# Editing a nanobody against a HeH/LEM domain-containing protein

The target, a HeH/LEM domain-containing protein: MLIKNIKPAVVVLNGMTVLAPMQEAEVADNDAGVLSLVESGHLEVLEQPKSEPPKQEDVTKMTVEQLRQYLTEKGVEFASDAKKENLLALAGAQ

The starting nanobody, numbered sequentially along its chain: QVQLQESGGGLVQAGGSLRLSCAASGRTDGIDAMGWFRQAPGKEREFVATVIKSIDRYVYADFVKGRFTLSRDNAKNMVYLQMNSLKPEDTAVYYCGAAEPTRYYNNYVYEYYWGQGTQVTVSS

Co-folded model of the target and the binder:
């Protein structure tokens, strides 16, 4: 998802990414730390993910497309031709 | 009980240079970020530059484009903004800011508090 820093503050994400006021960044869709900053009003979501990921306990009900988006949001790499069973194994390790 | 004192503002011709200074005093042991914002008449306060001491990172707004350089003296709790190639659109009150980190999971937010500001006026 695309997020923007809307406060007169600086945000340091995961000790690496420094986001100055009015700057934008692409981040994982389900990063709990980023989502907490969205909820607290420090960050604003400008561009939602292509599809909403299911709740984590529902990974076995996901389609291949949903699993790929879920893993991408978690920052988990996978082969472009990975099969559903491979994606499920990666998702379950989360 | 942190006081921020800006200095070094003034009137300068376009193309000229100024060096702003900011000293932090009082209870400074929690300060991890220091930097500069500016506000022109009728506009919102705008980020210019900051340093995050703990990770040794300097961040600049896009409009700076290498014209301004932030530096620091940790022993004196000071930051300096060297402003070169000044343009009339740089005319503003420049505010020194300082911030302590607030932790949110693996993230840190630096909410700035400000000095009284120093006027910079760039004439054509």
């Amino acid at each position: 998802m695309l997020i923007k820093n809307i406060k007169p503050a600086v945000v340091v994400l995961n000790g690496m990414t420094v986001l100055a006021p009015m700057q934008e960044a692409e981040v994982a869709d389900n990063d709990a730390g980023v989502l907490s900053l969205v909820e607290s009003g420090h960050l604003e979501v400008l561009e939602q993910p292509k599809s909403e990921p299911p709740k984590q306990e529902d990974v076995t009900k996901m389609t291949v497309e949903q699993l790929r988006q879920y893993l991408t949001e978690k920052g988990v790499e996978f082969a472009s031709d990975a099969k559903k069973e491979n994606l499920l194994a990666l998702a379950g390790a989360q | 009980q942190v006081q921020l004192q800006e200095s070094g503002g003034g009137l300068v011709q376009a193309g000229g240079s100024l060096r702003l200074s900011c000293a932090a005093s009082g209870r400074t042991d929690g300060i991890d970020a220091m930097g500069w914002f500016r506000q022109a008449p009728g506009k919102e306060r705008e980020f210019v530059a900051t340093v995050i001491k703990s990770i040794d990172r300097y961040v600049y707004a896009d409009f700076v484009k290498g014209r301004f350089t932030l530096s620091r003296d940790n022993a004196k709790n000071m930051v300096y903004l060297q402003m070169n190639s000044l343009k009339p659109e740089d005319t503003a009150v420049y505010y020194c800011g300082a911030a302590e980190p607030t932790r949110y999971y693996n993230n840190y937010v630096y909410e700035y508090y400000w000095g009284q500001g120093t006027q910079v006026t760039v004439s054509s």

All structures and binding outcomes here were computed from modeled interfaces rather than measured.

## CDR3 along the target's strand

The first design changed Thr50 to Asn in CDR2 and Tyr112 to Asp in CDR3, which lowered predicted affinity. Asn50 sat more snugly against target Val10, but Asp112 gave up the tyrosine's contacts with target Ala9 and Val10 and only grazed Pro8. Binder Phe37 also lost target Pro21. A carboxylate may have suited this nonpolar patch poorly, though neither edit was isolated.

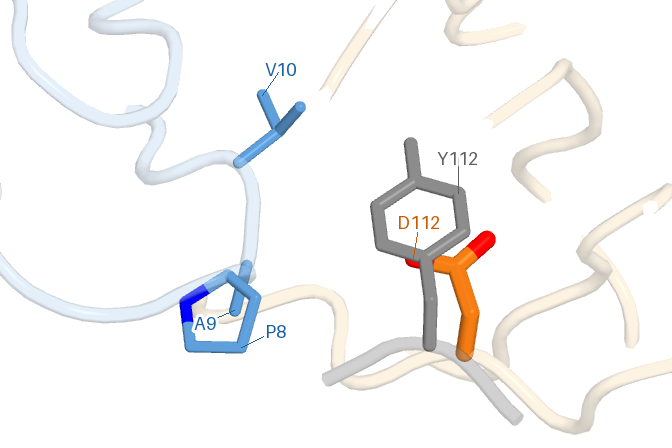
Tyr112 to Asp beside target Pro8, Ala9 and Val10, with the old side chain gray, the new one orange and target residues blue. Each close-up shows one of several predicted models, with close polar atoms joined by dashes; the description keeps to bonds found in a majority of the models.

When Asn107 to Gly and Tyr110 to Arg were modeled in the starting nanobody, the complex was greatly destabilized. Asn107 had touched target Leu13 and Leu37 and hydrogen-bonded to the backbones of Asn14 and Gly33, while Tyr110 had covered target Val10 and Val12. The variant could not be placed reliably. Removing a side chain and bringing a charge to the valines were both plausible causes.

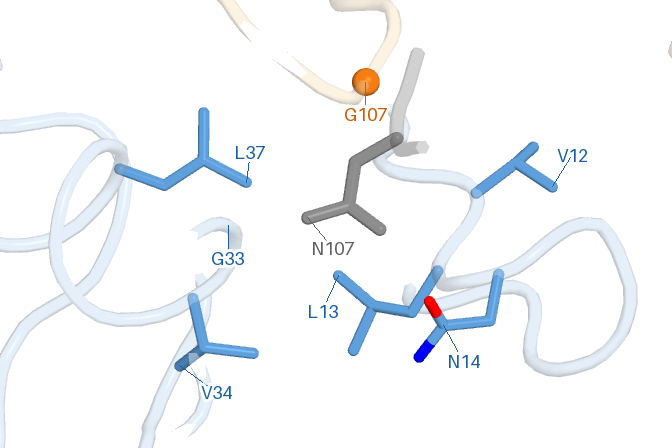
Asn107 to Gly, overlaid on the earlier pose, near target Leu13, Asn14, Gly33 and Leu37.

With Tyr108 to Val and Tyr112 to Leu, the binder's predicted engagement was roughly preserved. Val108 kept the backbone hydrogen bond to target Val12, which needed no particular side chain. Leu112 only brushed target Pro8, Ala9 and Val10, while binder Thr50 gained contact with that valine. The starting nanobody remained the best design so far.

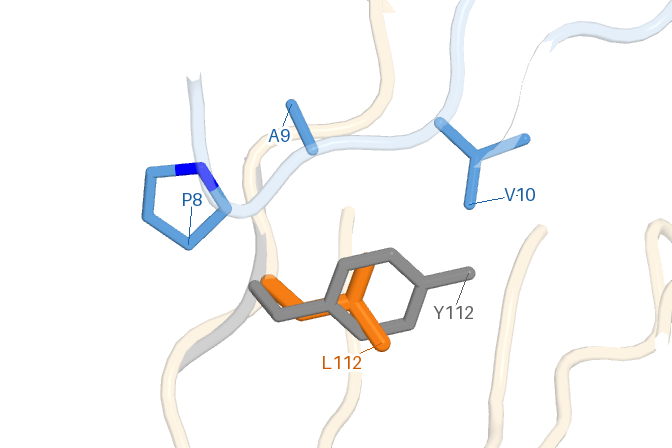
Tyr112 to Leu beside target Pro8, Ala9 and Val10.

Carrying Tyr110 to His and Tyr112 to Asp, the binder was severely impaired in predicted binding. The tyrosines had lain across target Ala9, Val10 and Val12, and their replacements yielded no dependable pose. Together they probably made this stretch too polar for the strand.

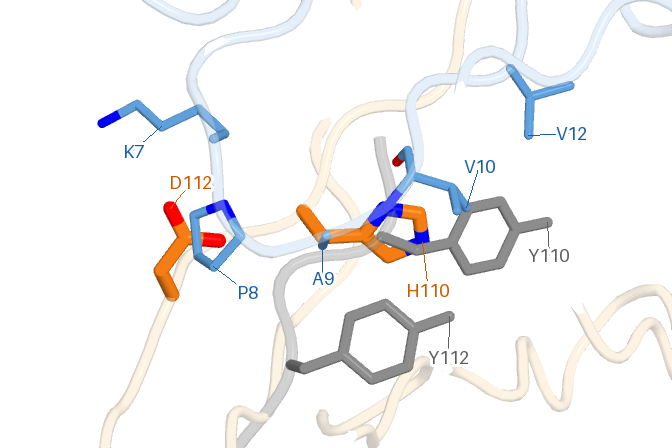
Tyr110 to His and Tyr112 to Asp near target Pro8, Ala9, Val10 and Val12.

## Between the strand and the helix

The Asn107 to His variant was a keeper, predicted to bind better. His107 retained target Leu13, Leu37 and the hydrogen bond to Asn14's backbone. It traded the bond to target Gly33 for one to Asp31 and nestled against Asn14, Asp31, Gly33 and Val34, although binder Ile55 lost target Val12. The imidazole apparently filled the site more fully while still meeting its polar needs. This became the best design so far.

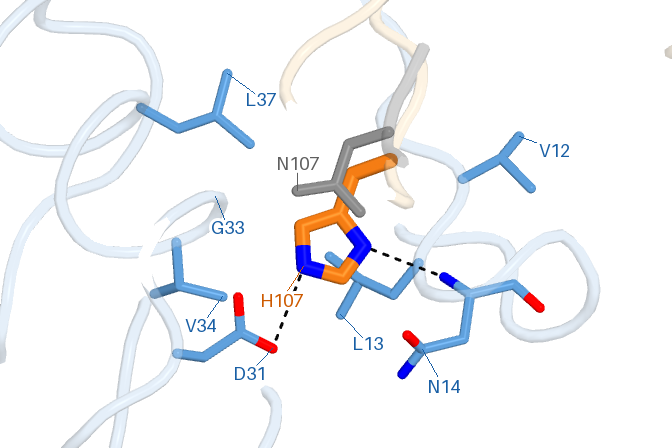
Asn107 to His among target Leu13, Asn14, Asp31, Val34 and Leu37.

Checked in silico, Tyr108 to Lys looked like a wash and was not kept. Both residues met target Val12 through a backbone hydrogen bond, suggesting that the aromatic ring had added little.

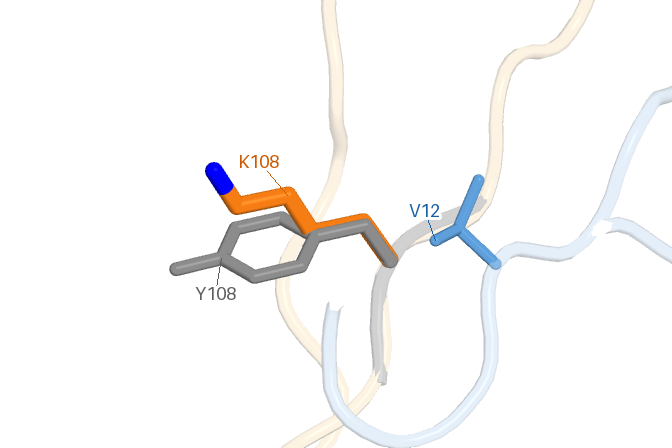
Tyr108 to Lys beside target Val12.

Changing His107 to Thr lowered predicted affinity. Threonine still touched target Leu13, Gly33 and Leu37, but lost Val34 and the hydrogen bonds to Asn14 and Asp31. It was probably too short to span the site, and histidine stayed.

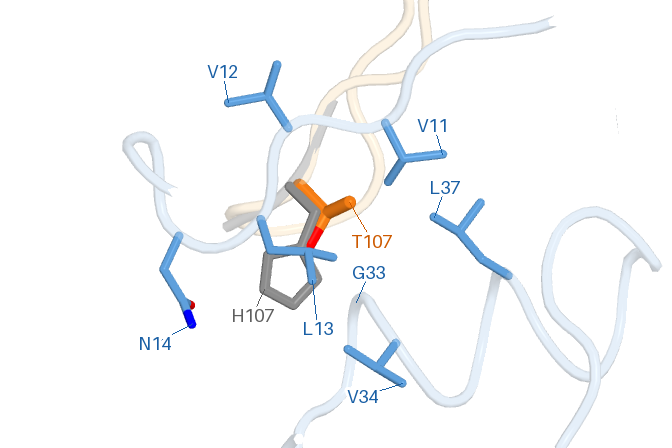
His107 to Thr near target Leu13, Asn14, Gly33, Val34 and Leu37.

When Tyr104 to Trp and Tyr110 to Trp were modeled, the complex was stabilized, and both were carried forward. Tyr104 had rested on target Leu37, whereas the broader indole also reached Ser36, Ser40 and His42. Trp110 kept the backbone bond to target Val10 and the contact with Val12. Binder Ile52, Val109 and Glu111 gained target Val10, Val11 and Ala9, respectively, while binder Arg57, Tyr105 and Val109 lost their links to target Met16, Ser36 and His42. Wider coverage of the helix may have helped, but the credit belonged to the pair.

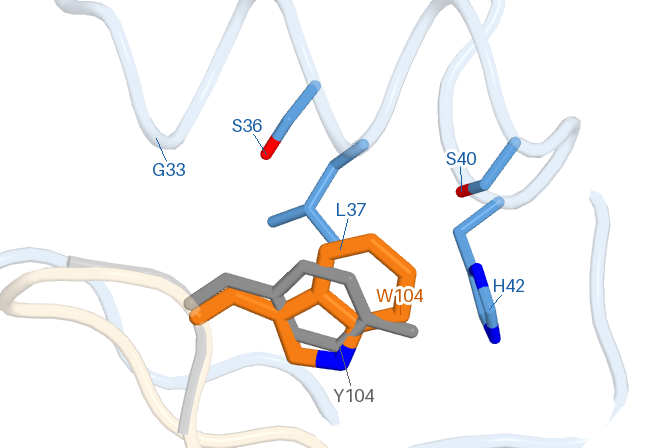
Tyr104 to Trp beside target Ser36, Leu37, Ser40 and His42.

Once the binder took on Asn106 to Gln and Tyr108 to Met, its predicted engagement was enhanced, giving a new best design so far. Asn106 had made a backbone hydrogen bond with target Asn14. Gln106 instead lay against that residue and hydrogen-bonded to both it and target Asp31. Met108 kept the backbone bond to target Val12. Glutamine's longer reach offered a plausible explanation, though it was not tested alone.

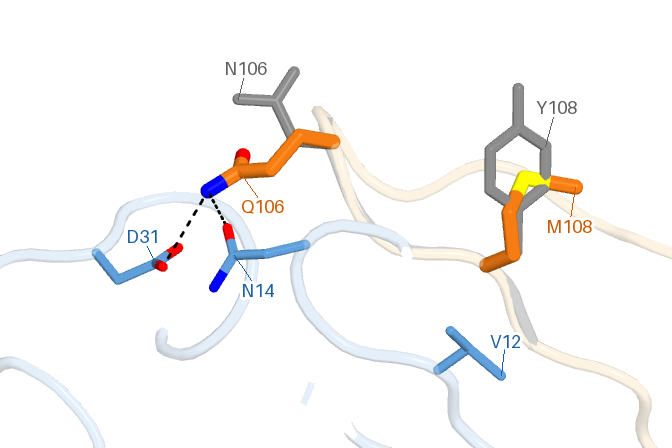
Asn106 to Gln and Tyr108 to Met with target Val12, Asn14 and Asp31.

## CDR2 and CDR3 across the target's face

Carrying Arg57 to Lys and Glu111 to Phe, the binder was predicted to bind far worse than the best design so far. Arg57 had only skimmed target Met16 and Val18, but Glu111 had contacted target Ala9 and hydrogen-bonded to His42. No trustworthy pose emerged. The bulk of the ring may have been the problem, though neither edit was tried alone.

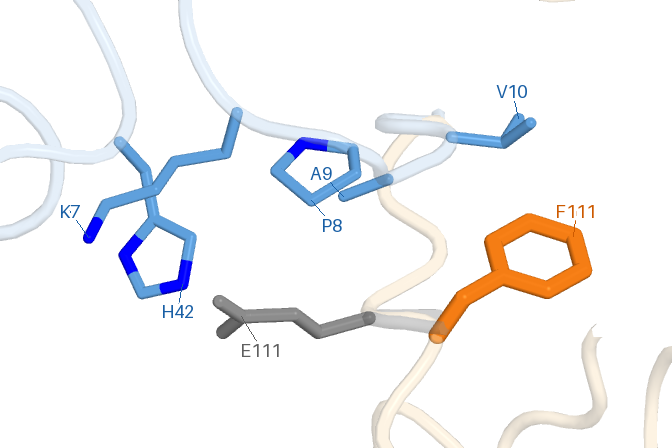
Glu111 to Phe, overlaid on the earlier pose, near target Pro8, Ala9 and His42.

The design with Tyr105 to Glu and Tyr112 to His brought no clear predicted gain or loss and was set aside. Glu105 still lay against target Ala32 and Gly33. His112 lost target Ala9 but added a hydrogen bond to Pro8's backbone. Elsewhere, binder Gln106 gained a backbone bond with target Asn14, and binder Phe37 lost target Pro21. These exchanges may have balanced out.

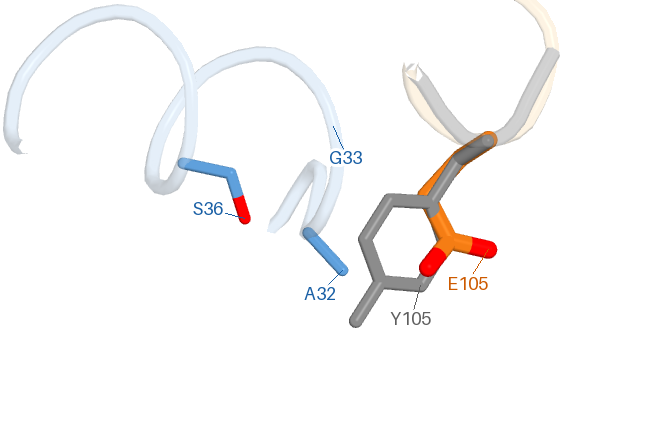
Tyr105 to Glu beside target Ala32, Gly33 and Ser36.

Checked in silico, Ile52 to Tyr with Arg57 to Ile, both in CDR2, looked like a steep downgrade. Tyr52 still met target Val10, while Ile57 lost even arginine's light contact with target Met16 and Val18. Such small differences did not explain so large a drop.

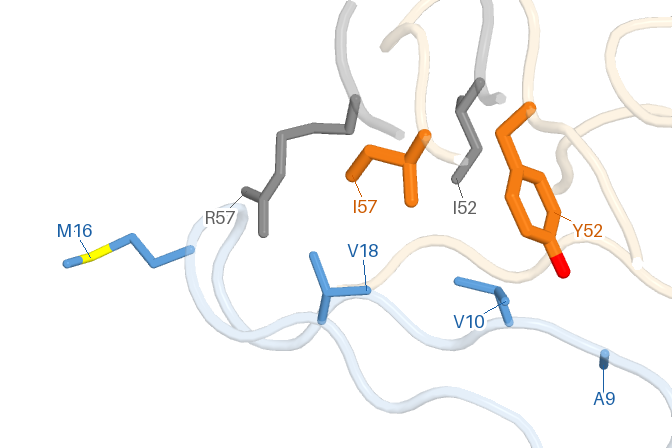
Ile52 to Tyr and Arg57 to Ile near target Val10, Met16 and Val18.

Changing Tyr105 to Phe and His107 to Arg sharply lowered predicted affinity. Tyr105 had touched target Ala32 and Gly33, and His107 had hydrogen-bonded to target Asn14 and Asp31. The variant's position on the target was uncertain. Although arginine can pair with aspartate, it may have been too long for this site, and the other edit could also have contributed.

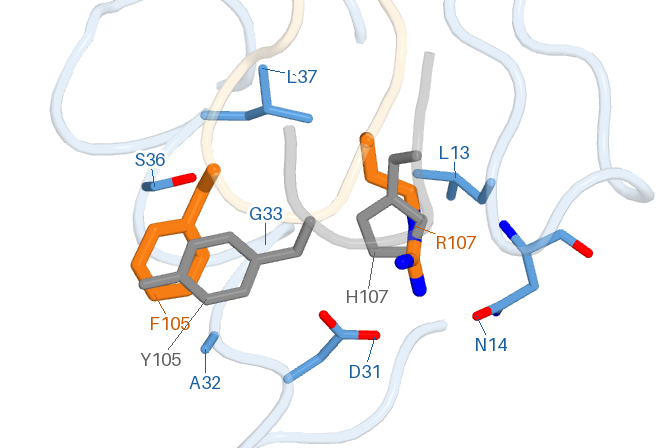
His107 to Arg and Tyr105 to Phe, overlaid on the earlier pose, near target Asn14, Asp31, Ala32 and Gly33.

When Val59 to Ala was modeled, the complex was destabilized. This CDR2 valine had rested against target Val18, whereas alanine scarcely reached Val18 or Ala20. The lost hydrophobic contact apparently outweighed a new one between binder Tyr112 and target Val10, so valine stayed.

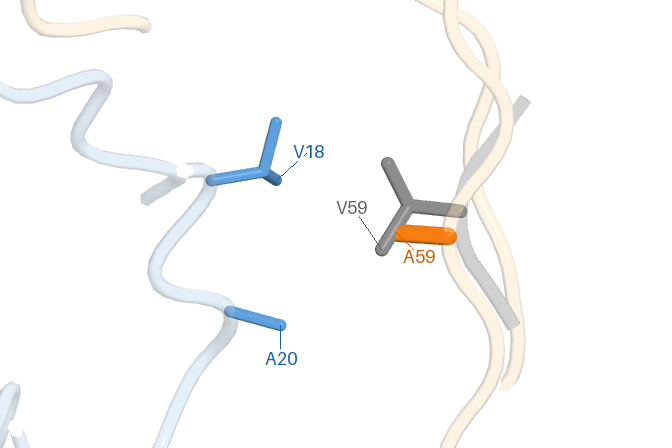
Val59 to Ala beside target Val18 and Ala20.

With Tyr105 to Leu and Tyr112 to Leu, the binder's predicted engagement was greatly impaired. Leu105 still touched target Ala32 and Gly33, and Leu112 kept both target Ala9 and the backbone bond to Pro8. The contacts offered no explanation, and Leu112 had been tolerated in an earlier pairing.

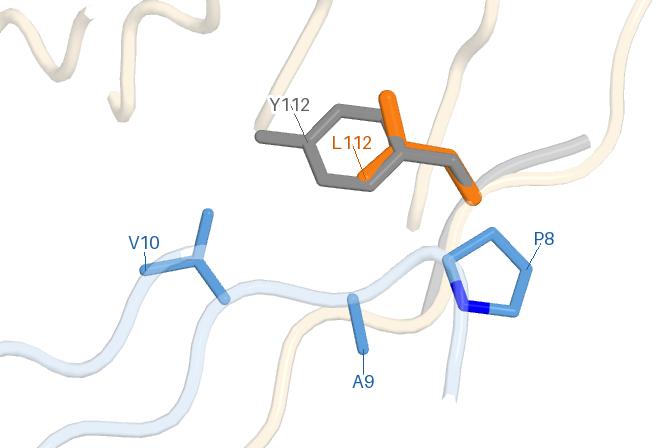
Tyr112 to Leu near target Pro8, Ala9 and Val10.

Carrying His107 to Tyr alone, the binder was predicted to bind far worse. Histidine had fitted among target Leu13, Asn14, Gly33 and Val34 while bonding to Asp31, but the tyrosine variant found no convincing placement. The larger ring probably overfilled the site.

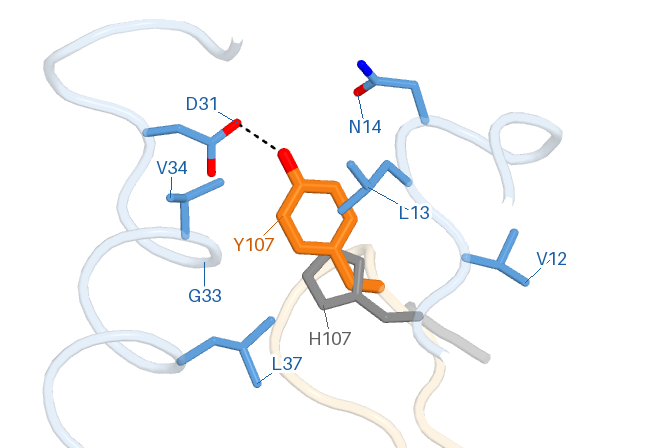
His107 to Tyr near target Leu13, Asn14, Asp31, Gly33 and Val34.

The variant with Arg57 to Leu and Glu111 to Ser showed little predicted gain or loss and was not kept. Leu57 settled against target Val18, while Ser111 lost the hydrogen bond to target His42 and only grazed Pro8, Ala9 and His42. Either that bond mattered little, or the new hydrophobic contact made up for it.

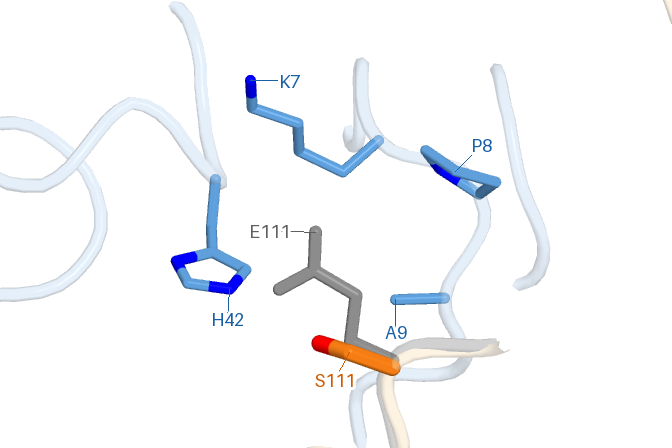
Glu111 to Ser near target Pro8, Ala9 and His42.

Checked in silico, Trp110 to Ile looked like a major downgrade. Ile110 kept the backbone bond to target Val10, but its side chain met Val10 instead of Val12. Binder Ile52 moved from target Val10 to Val18, and binder Val109 and Glu111 lost target Val11 and Ala9. New links from binder Arg57 to target Met16 and from binder Met108 to target Val12 did not compensate. A large aromatic ring may have helped seat the surrounding loop.

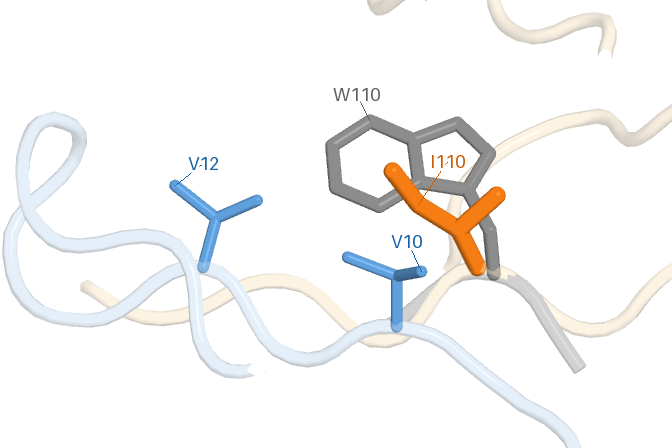
Trp110 to Ile beside target Val10 and Val12.

## The whole interface

The best design overall carried Tyr104 to Trp, Asn106 to Gln, Asn107 to His, Tyr108 to Met and Tyr110 to Trp. It had a confidently modeled interface and was predicted to bind far better than the starting nanobody.

Its sequence: QVQLQESGGGLVQAGGSLRLSCAASGRTDGIDAMGWFRQAPGKEREFVATVIKSIDRYVYADFVKGRFTLSRDNAKNMVYLQMNSLKPEDTAVYYCGAAEPTRWYQHMVWEYYWGQGTQVTVSS

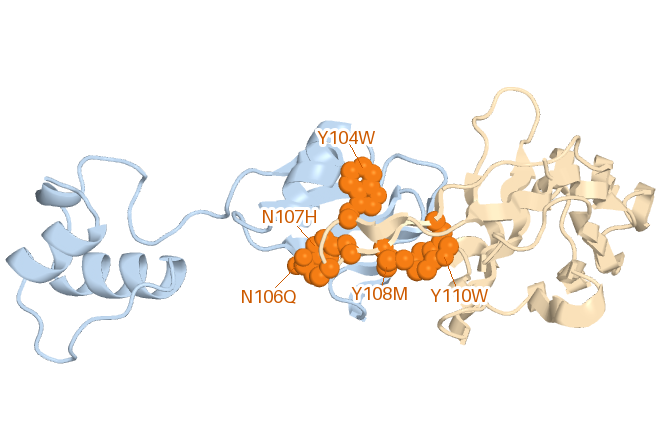
The final complex, with the target pale blue, the binder pale orange and the side chains that differ from the start as orange spheres.

The predictions favored a CDR3 that paired its backbone with target Pro8, Val10 and Val12 while reaching across to the helix. They preferred histidine at binder position 107, bonded to target Asn14 and Asp31, and a large aromatic residue at 110, over target Val12. Broad Trp104 on the helix and hydrogen-bonding Gln106 each arrived in a favorable pair, while position 108 accepted varied side chains. Outside CDR3, valine was preferred to alanine at 59, and the unedited framework residues Phe37, Phe47 and Trp114 covered target Pro8, Ala20 and Pro21.

The predictions disfavored small or oversized residues at 107 and isoleucine at 110. Paired edits also cautioned against arginine or histidine at 110, phenylalanine at 111, aspartate at 112, Tyr52 with Ile57, and leucines at both 105 and 112.